# Substitutions in a minibinder against a clostridial thioesterase domain protein

The target is a thioesterase domain-containing protein from Clostridia. Its binding site spans helices, strands and loops, and faces an 80-residue helical minibinder.

Target sequence: MKKKGVLPLLNPTFKECSFEKKELTLAFKVMDWELNPEGGLHGGMIVSGFDITFGLLCHYFSQPNMVCTVNLSTTFIQPVLPSDTVEYHARIISQGKNVVAMTGEAQLKRGNILAATASTTFMILNKILEIPNKNDSLVKI

Starting binder: SFKELLERFREAMKEFREDEDDDEFGERFEFQFSIFEQFVESALRGGGDDPDDPMVRHLFEQIEDFLEQVERFRRARERQ

Folding the sequences together gives this model.
Amino acid sequence: MKKKGVLPLLNPTFKECSFEKKELTLAFKVMDWELNPEGGLHGGMIVSGFDITFGLLCHYFSQPNMVCTVNLSTTFIQPVLPSDTVEYHARIISQGKNVVAMTGEAQLKRGNILAATASTTFMILNKILEIPNKNDSLVKI
Amino acid sequence: SFKELLERFREAMKEFREDEDDDEFGERFEFQFSIFEQFVESALRGGGDDPDDPMVRHLFEQIEDFLEQVERFRRARERQ
């Protein structure tokens, strides 16, 4: 029996990144199982898209240390429809010794419609990411 | 096969990390390659390798496209 992590289930696309701006963009096509009863994308799935995107960005700039989400605040602005692809734009706004603050926007590909915004704080942990040989590789976010 | 494609990807990333190139192309691509590698490894965690799963195919299409970019990058450097 095969087990799946969260990221593969979201059908992710790597879109772009900028080292100079400390930015990352991932895109997720809306899947039918993510819909709420009214037929729009469940707000929790939008939060997950942000957290995954923030996590990858933050981890790169904090490695070899592990990071974890401390706070993630999301404002929902426009509904997301079943045919949509959501682009999550993440940017680091402040990077301290122990804490990384980021902001993000979720935009719909069909017209650059702003669907949500987010702000977040990640903590840099004293633990060092240990990458096991091949079969036990884990990135803790 | 996906297994062979993944082996090619990991070898390409190993070669990239061993290449200490100070030129403008090397610096610009270091971030892109490293964060894409993290994206791939994160997407593979607990995930399947079922060639019939459309989401697995989508991930491996992205890996294949990335390897083409690496090859074009290498050819561009050789022309310099």

All structures and outcomes here are computed, not measured. Each mutant is compared with the parent, meaning the best design so far, and substitutions always refer to the binder.

## I35Y, F39Y, A43V and Q62E

How do these substitutions affect predicted binding?

It is essentially unaltered. The binder shifts: Y35 keeps the target's F14 and takes over L26 and L56 from position 39, while Y39 and V43 meet the target's P8. E62 retains one of two hydrogen bonds to the target's backbone. The rearrangement seems to accommodate the larger side chains, but the parent stays.

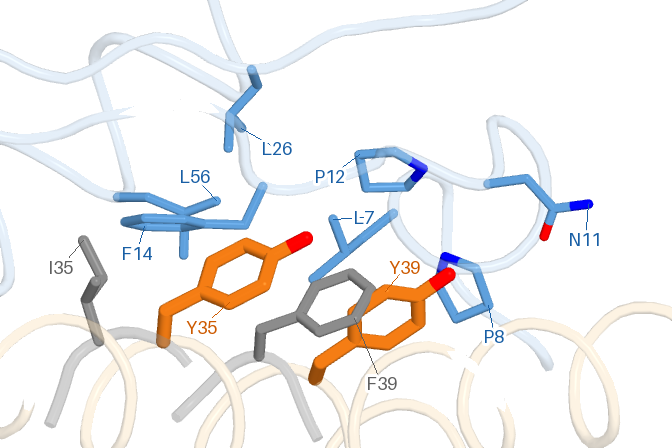
F39Y and I35Y near the target's L7, F14 and L56, with the old binder overlaid on the new pose (old side chains gray, new orange, target residues blue). Only one of the repeated predictions is pictured each time, with dashes for its possible hydrogen bonds; a bond that most other predictions lack is treated as absent in the text.

## F31V and Q62T

True or false: these substitutions are predicted to favor binding.

False; they disfavor it. In the second helix, the binder's F31 lies against the target's C17, S18, F19, Y60 and F61, whereas V31 meets L7 and L56 in a different pose. In the third helix, T62 loses glutamine's hydrogen bonds to the target's P12 and F14 backbone. Either shortening could be responsible.

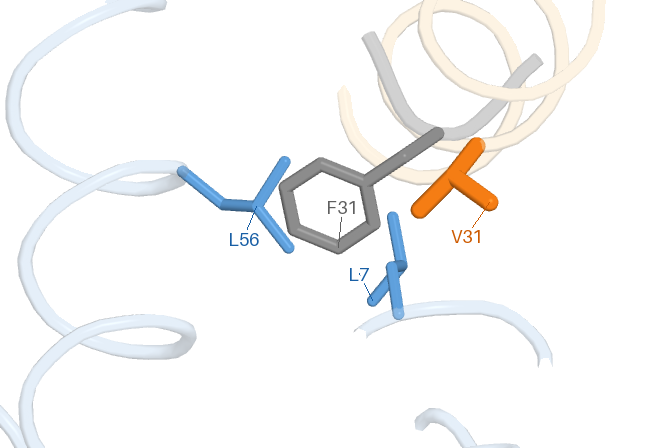
F31V with the target's L7 and L56, the old binder overlaid on the new pose.

## F39E and A43Q

Imagine a mutant with only these changes. How does its predicted affinity compare?

It is far lower, with no reliable pose. The binder's F39 sits among the target's L7, P12, F14, L26 and L56, and A43 touches L7. Burying a charge there is probably costly, although glutamine may contribute.

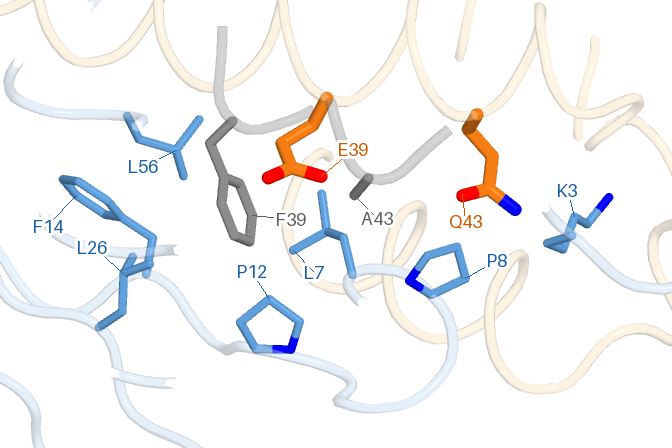
F39E and A43Q near the target's L7, P12, F14 and L56.

## F31E, F36H, D49Q and D50Q

In brief, what is the expected effect on binding?

Binding is expected to diminish sharply, and the complex cannot be modelled confidently. The binder's loop aspartates have no stable target partners, so suspicion falls on the lost phenylalanines: F31 in the target's aromatic patch and F36 against its F14.

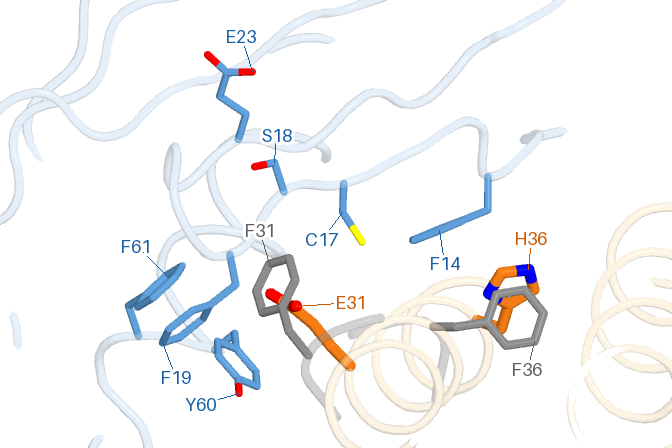
F31E and F36H overlaid on the parent's pose, near the target's F14, F19 and Y60.

## V40Y

Characterise this substitution's effect on predicted binding.

Binding improves, and this mutant becomes the parent. Neither valine nor tyrosine touches the target consistently, so the effect is presumably indirect. Elsewhere, the binder's R28 gains a salt bridge to the target's E16 and E27 reaches its F19, while Q32 and I35 lose some packing.

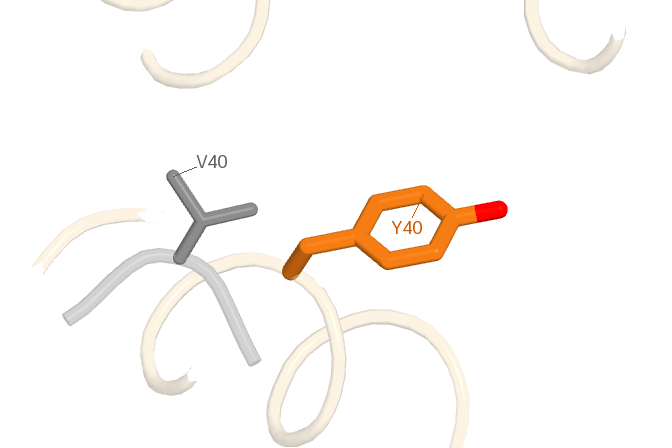
V40Y, with no target residue near enough to draw.

## F31Y

True or false: this substitution is predicted to favor binding.

False; it strongly disfavors binding, leaving no dependable pose. Only a hydroxyl is added, but the patch formed by the target's C17, L57, Y60 and F61 may offer it neither room nor a hydrogen-bond partner.

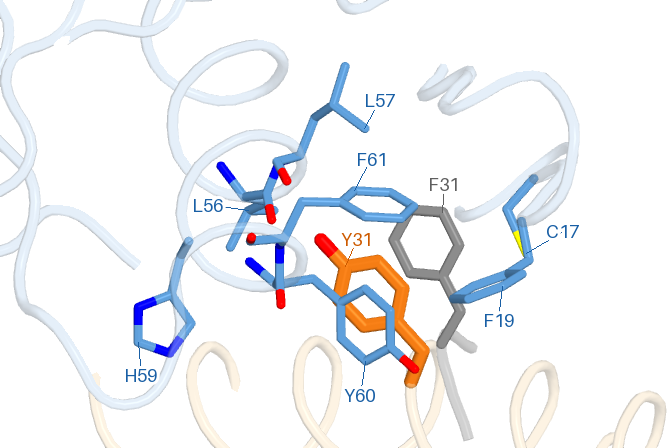
F31Y overlaid on the parent's pose, near the target's C17, Y60 and F61.

## Q38I

How does this mutant's predicted affinity compare with the parent's?

It is comparable. Isoleucine rests on the target's L56 just as glutamine does, while a few contacts elsewhere lapse. Extra hydrophobicity brings no apparent benefit, and Q38 stays.

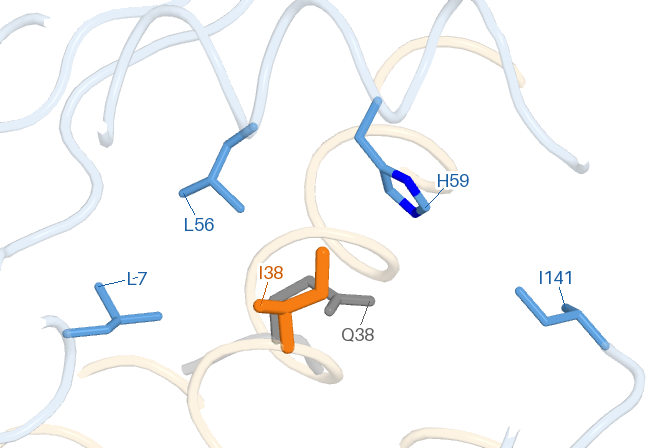
Q38I near the target's L56 and H59.

## F31G

What is this substitution expected to do to binding?

It is expected to diminish it greatly, and no convincing pose emerges. Glycine removes the ring lying against the target's Y60 and F61, and may also loosen the binder's helix.

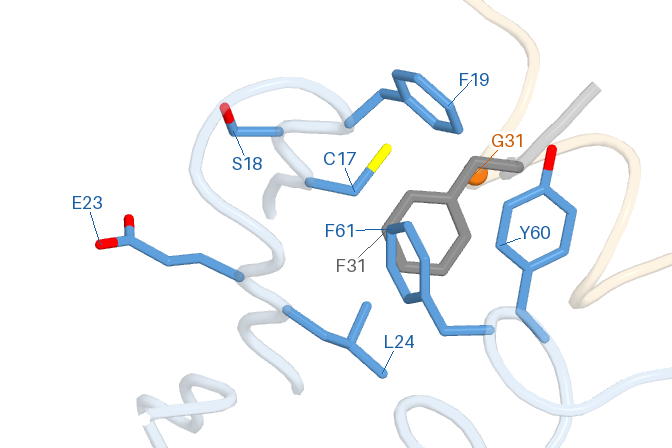
F31G overlaid on the parent's pose, near the target's F19, Y60 and F61.

## I35T

Describe the effect on predicted binding.

Binding suffers badly, and the binder's placement becomes uncertain. Its I35 nestles against the target's F14, L24 and L56. Threonine is smaller and polar; since the tyrosine-bearing mutant holds up, nonpolar bulk probably matters more than exact shape.

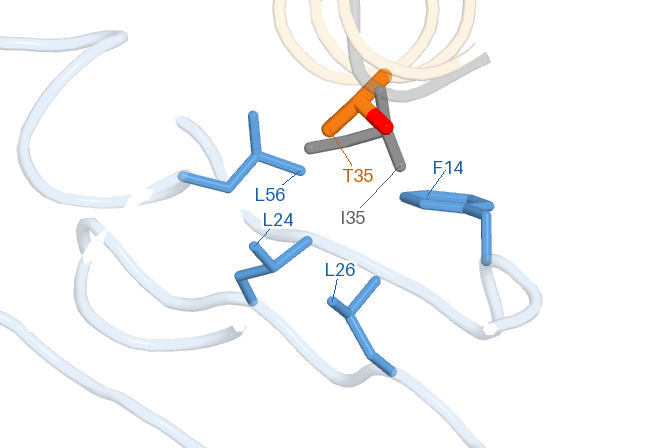
I35T among the target's F14, L24, L26 and L56.

## R28I, F39N, G46P and M55I

True or false: this combination is predicted to favor binding.

False; it heavily disfavors binding, with no trustworthy pose. The mutant gives up the arginine paired with the target's E16, the ring against its L7, P12 and L56, and the methionine beside its L9. Proline may also distort the helix end. These effects cannot be separated.

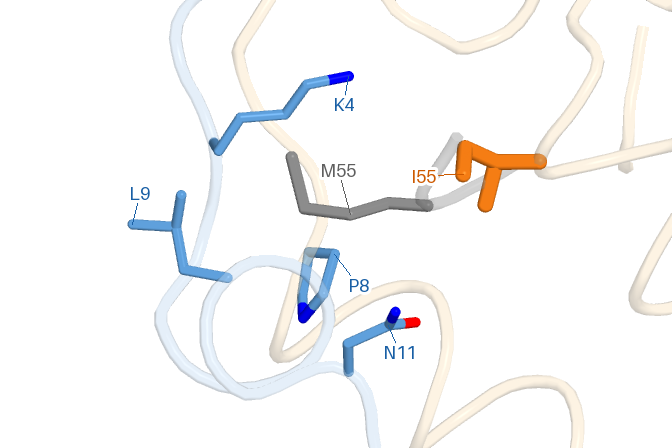
M55I overlaid on the parent's pose, near the target's P8, L9 and N11.

## E27R

Suppose only this charge is reversed. How does predicted affinity compare?

It is higher, and R27 is carried forward. Arginine keeps the contact with the target's F19 and adds a salt bridge to its E20. Complementing that acidic loop residue likely explains the gain.

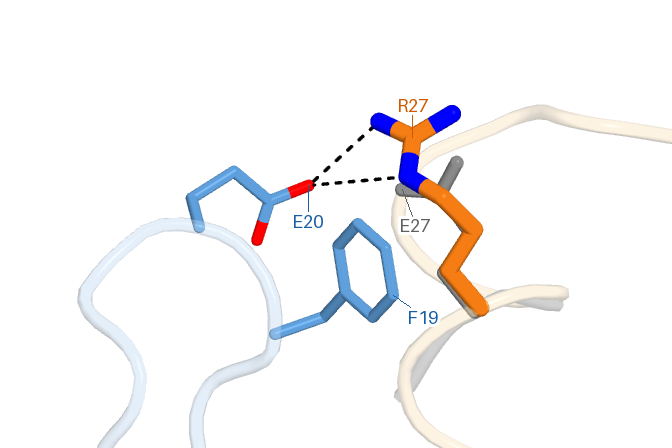
E27R beside the target's F19 and E20.

## A43F and M55N

In short, what is this pair's expected effect?

It is expected to enhance binding, and both substitutions are kept. F43 leans on the target's P8, which alanine only grazes. N55 trades methionine's packing for hydrogen bonds to the target's N11 and P8 backbone. Either could help, outweighing the binder's lost Q62 bond to the target's P12.

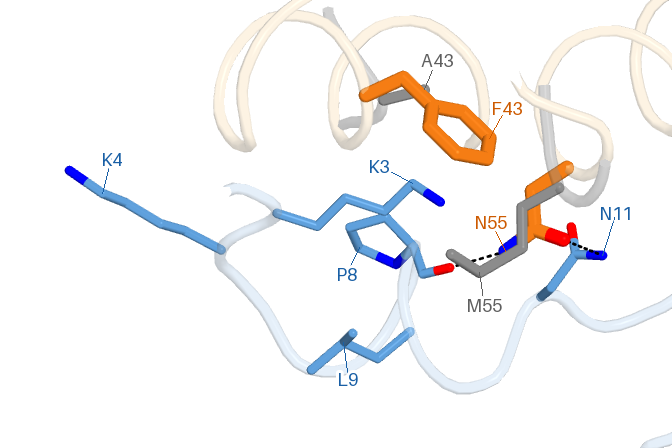
M55N and A43F near the target's P8, L9 and N11.

## R10Y, F31M, E41L and R45E

Characterise their joint effect on predicted binding.

Binding improves, and all four enter the parent. Flexible, nonpolar M31 keeps the target's C17, F19, Y60 and F61 as partners. Y10 has no steady partner, while L41 and E45 only skim the target. The binder's E30 gains a hydrogen bond to the target's Y60, and Q62 regains its bond to P12. No single substitution can be credited.

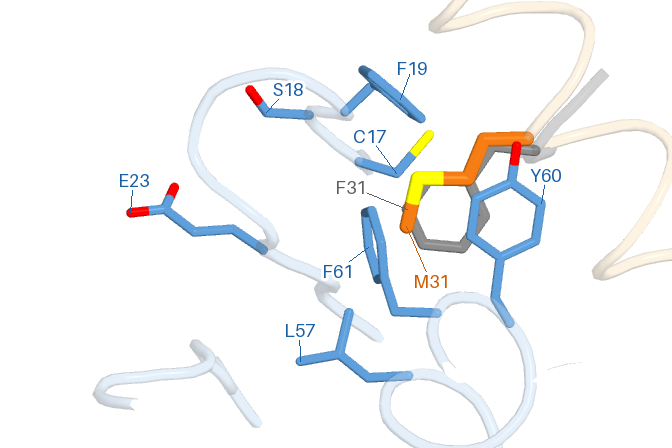
F31M among the target's C17, F19, Y60 and F61.

## K3Y, E7I, M31K and L44A

True or false: these substitutions are predicted to favor binding.

False; they greatly disfavor it, and no pose is credible. Placing a charge at position 31, among the target's aromatics, is the likeliest cause. However, the binder also loses the lysine touching the target's L138, and L44A might weaken its fold.

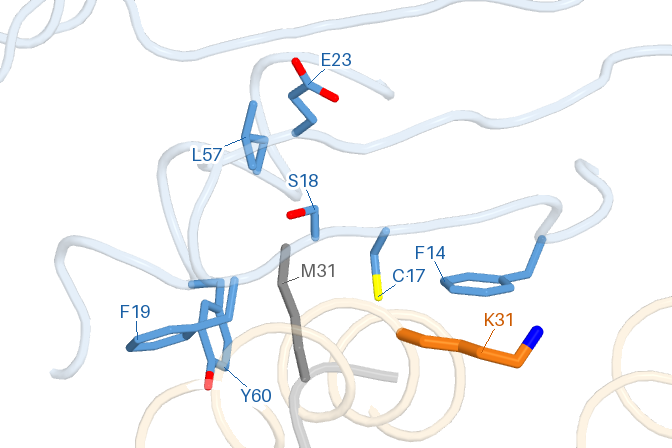
M31K overlaid on the parent's pose, near the target's C17, F19 and Y60.

## E30W, I35T, Q38R and Q62K

Imagine these four together. How does predicted affinity compare?

It is much lower, without a well-defined pose. I35T alone is damaging in an earlier parent and may suffice here. The mutant also replaces side chains that hydrogen-bond to the target's Y60 and its P12 and F14 backbone, and puts a charge by its L56.

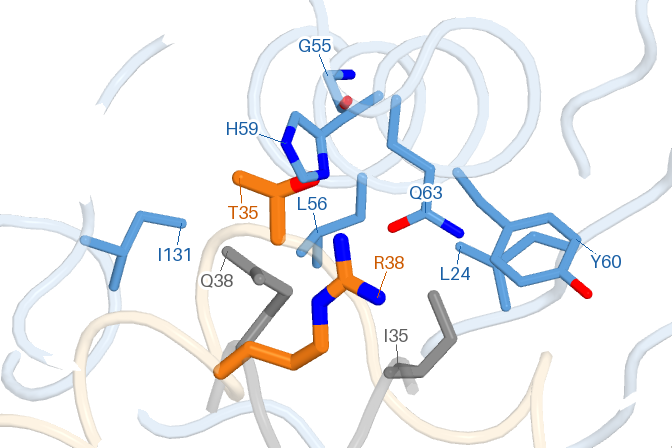
I35T and Q38R overlaid on the parent's pose, near the target's L24, L56 and H59.

## E7R and G46S

What effect on binding is expected?

Essentially none, so the parent stays. R7 gives up a faint contact with the target's I141. Like glycine, S46 merely brushes the target's N-terminal lysines, though it also approaches G5 and P8.

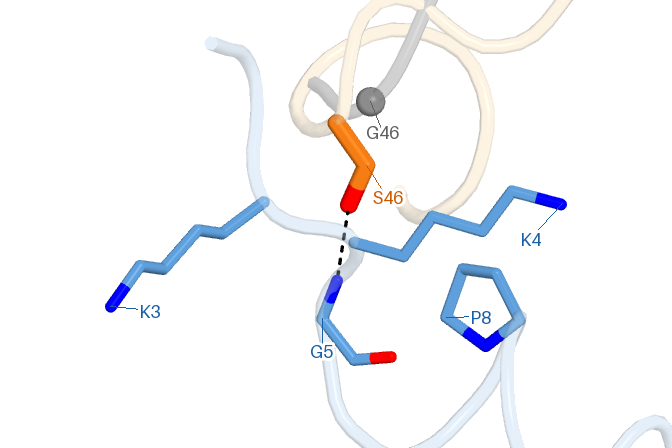
G46S near the target's K3, K4, G5 and P8.

## E7R

Characterise this substitution's predicted effect on its own.

Binding is about the same. Arginine again finds no lasting partner, suggesting that this first-helix position is peripheral and that the previous result hides no large effect of G46S.

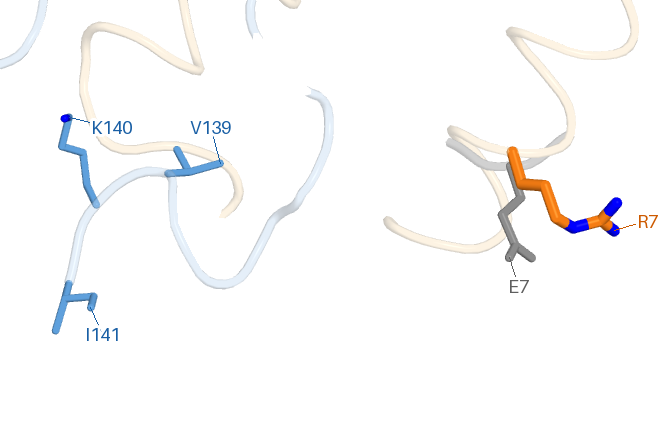
E7R near the target's V139, K140 and I141.

## E7Q and R28K

True or false: this pair is predicted to favor binding.

False; binding is roughly unaffected, and the parent stands. Q7 makes no steady contact, and K28 only grazes the target's E16 and C17. Arginine's salt bridge therefore seems dispensable, at least with a positive charge retained.

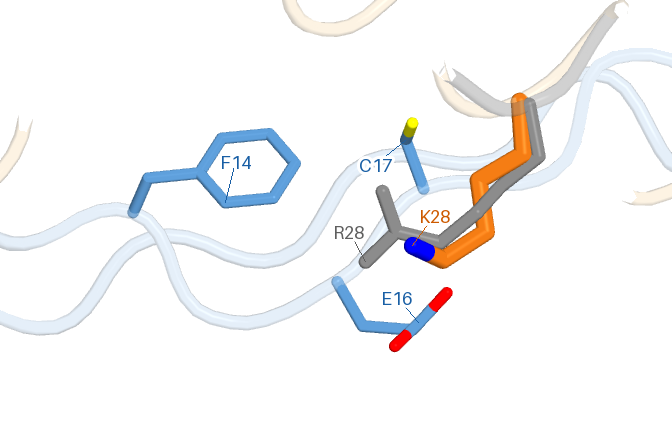
R28K near the target's E16 and C17.

## What the target wants from a binder

The best design carries R10Y, E27R, F31M, V40Y, E41L, A43F, R45E and M55N. It is predicted to bind far better than the start, with a confidently modelled interface.

Final binder: SFKELLERFYEAMKEFREDEDDDEFGRRFEMQFSIFEQFYLSFLEGGGDDPDDPNVRHLFEQIEDFLEQVERFRRARERQ

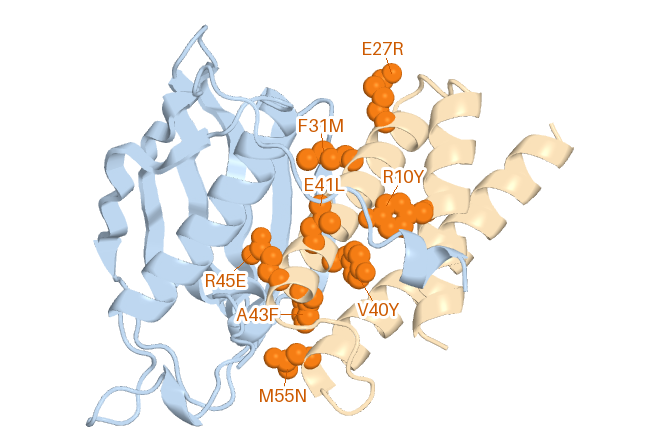
The final complex, with the target pale blue, the binder pale orange and substituted side chains as orange spheres.

The predictions favor large hydrophobic side chains along the binder's second helix: phenylalanine or methionine at 31 for the target's aromatic patch, isoleucine at 35 against its F14, L24 and L56, and phenylalanine at 39 by its L7 and P12. Tyrosine appears tolerable at 35 and 39 in a shifted pose, but not at 31. Small or charged residues at these three positions are best avoided, though several appear only in combined mutants.

Around this core, the predictions favor arginine at 27 facing the target's E20, tyrosine at 40 for reasons the contacts leave unclear, and, as a pair, F43 and N55 by the target's P8 and N11. The best design also keeps the binder's E30, H58 and Q62 as hydrogen-bonding partners for the target's Y60, T13 and nearby backbone.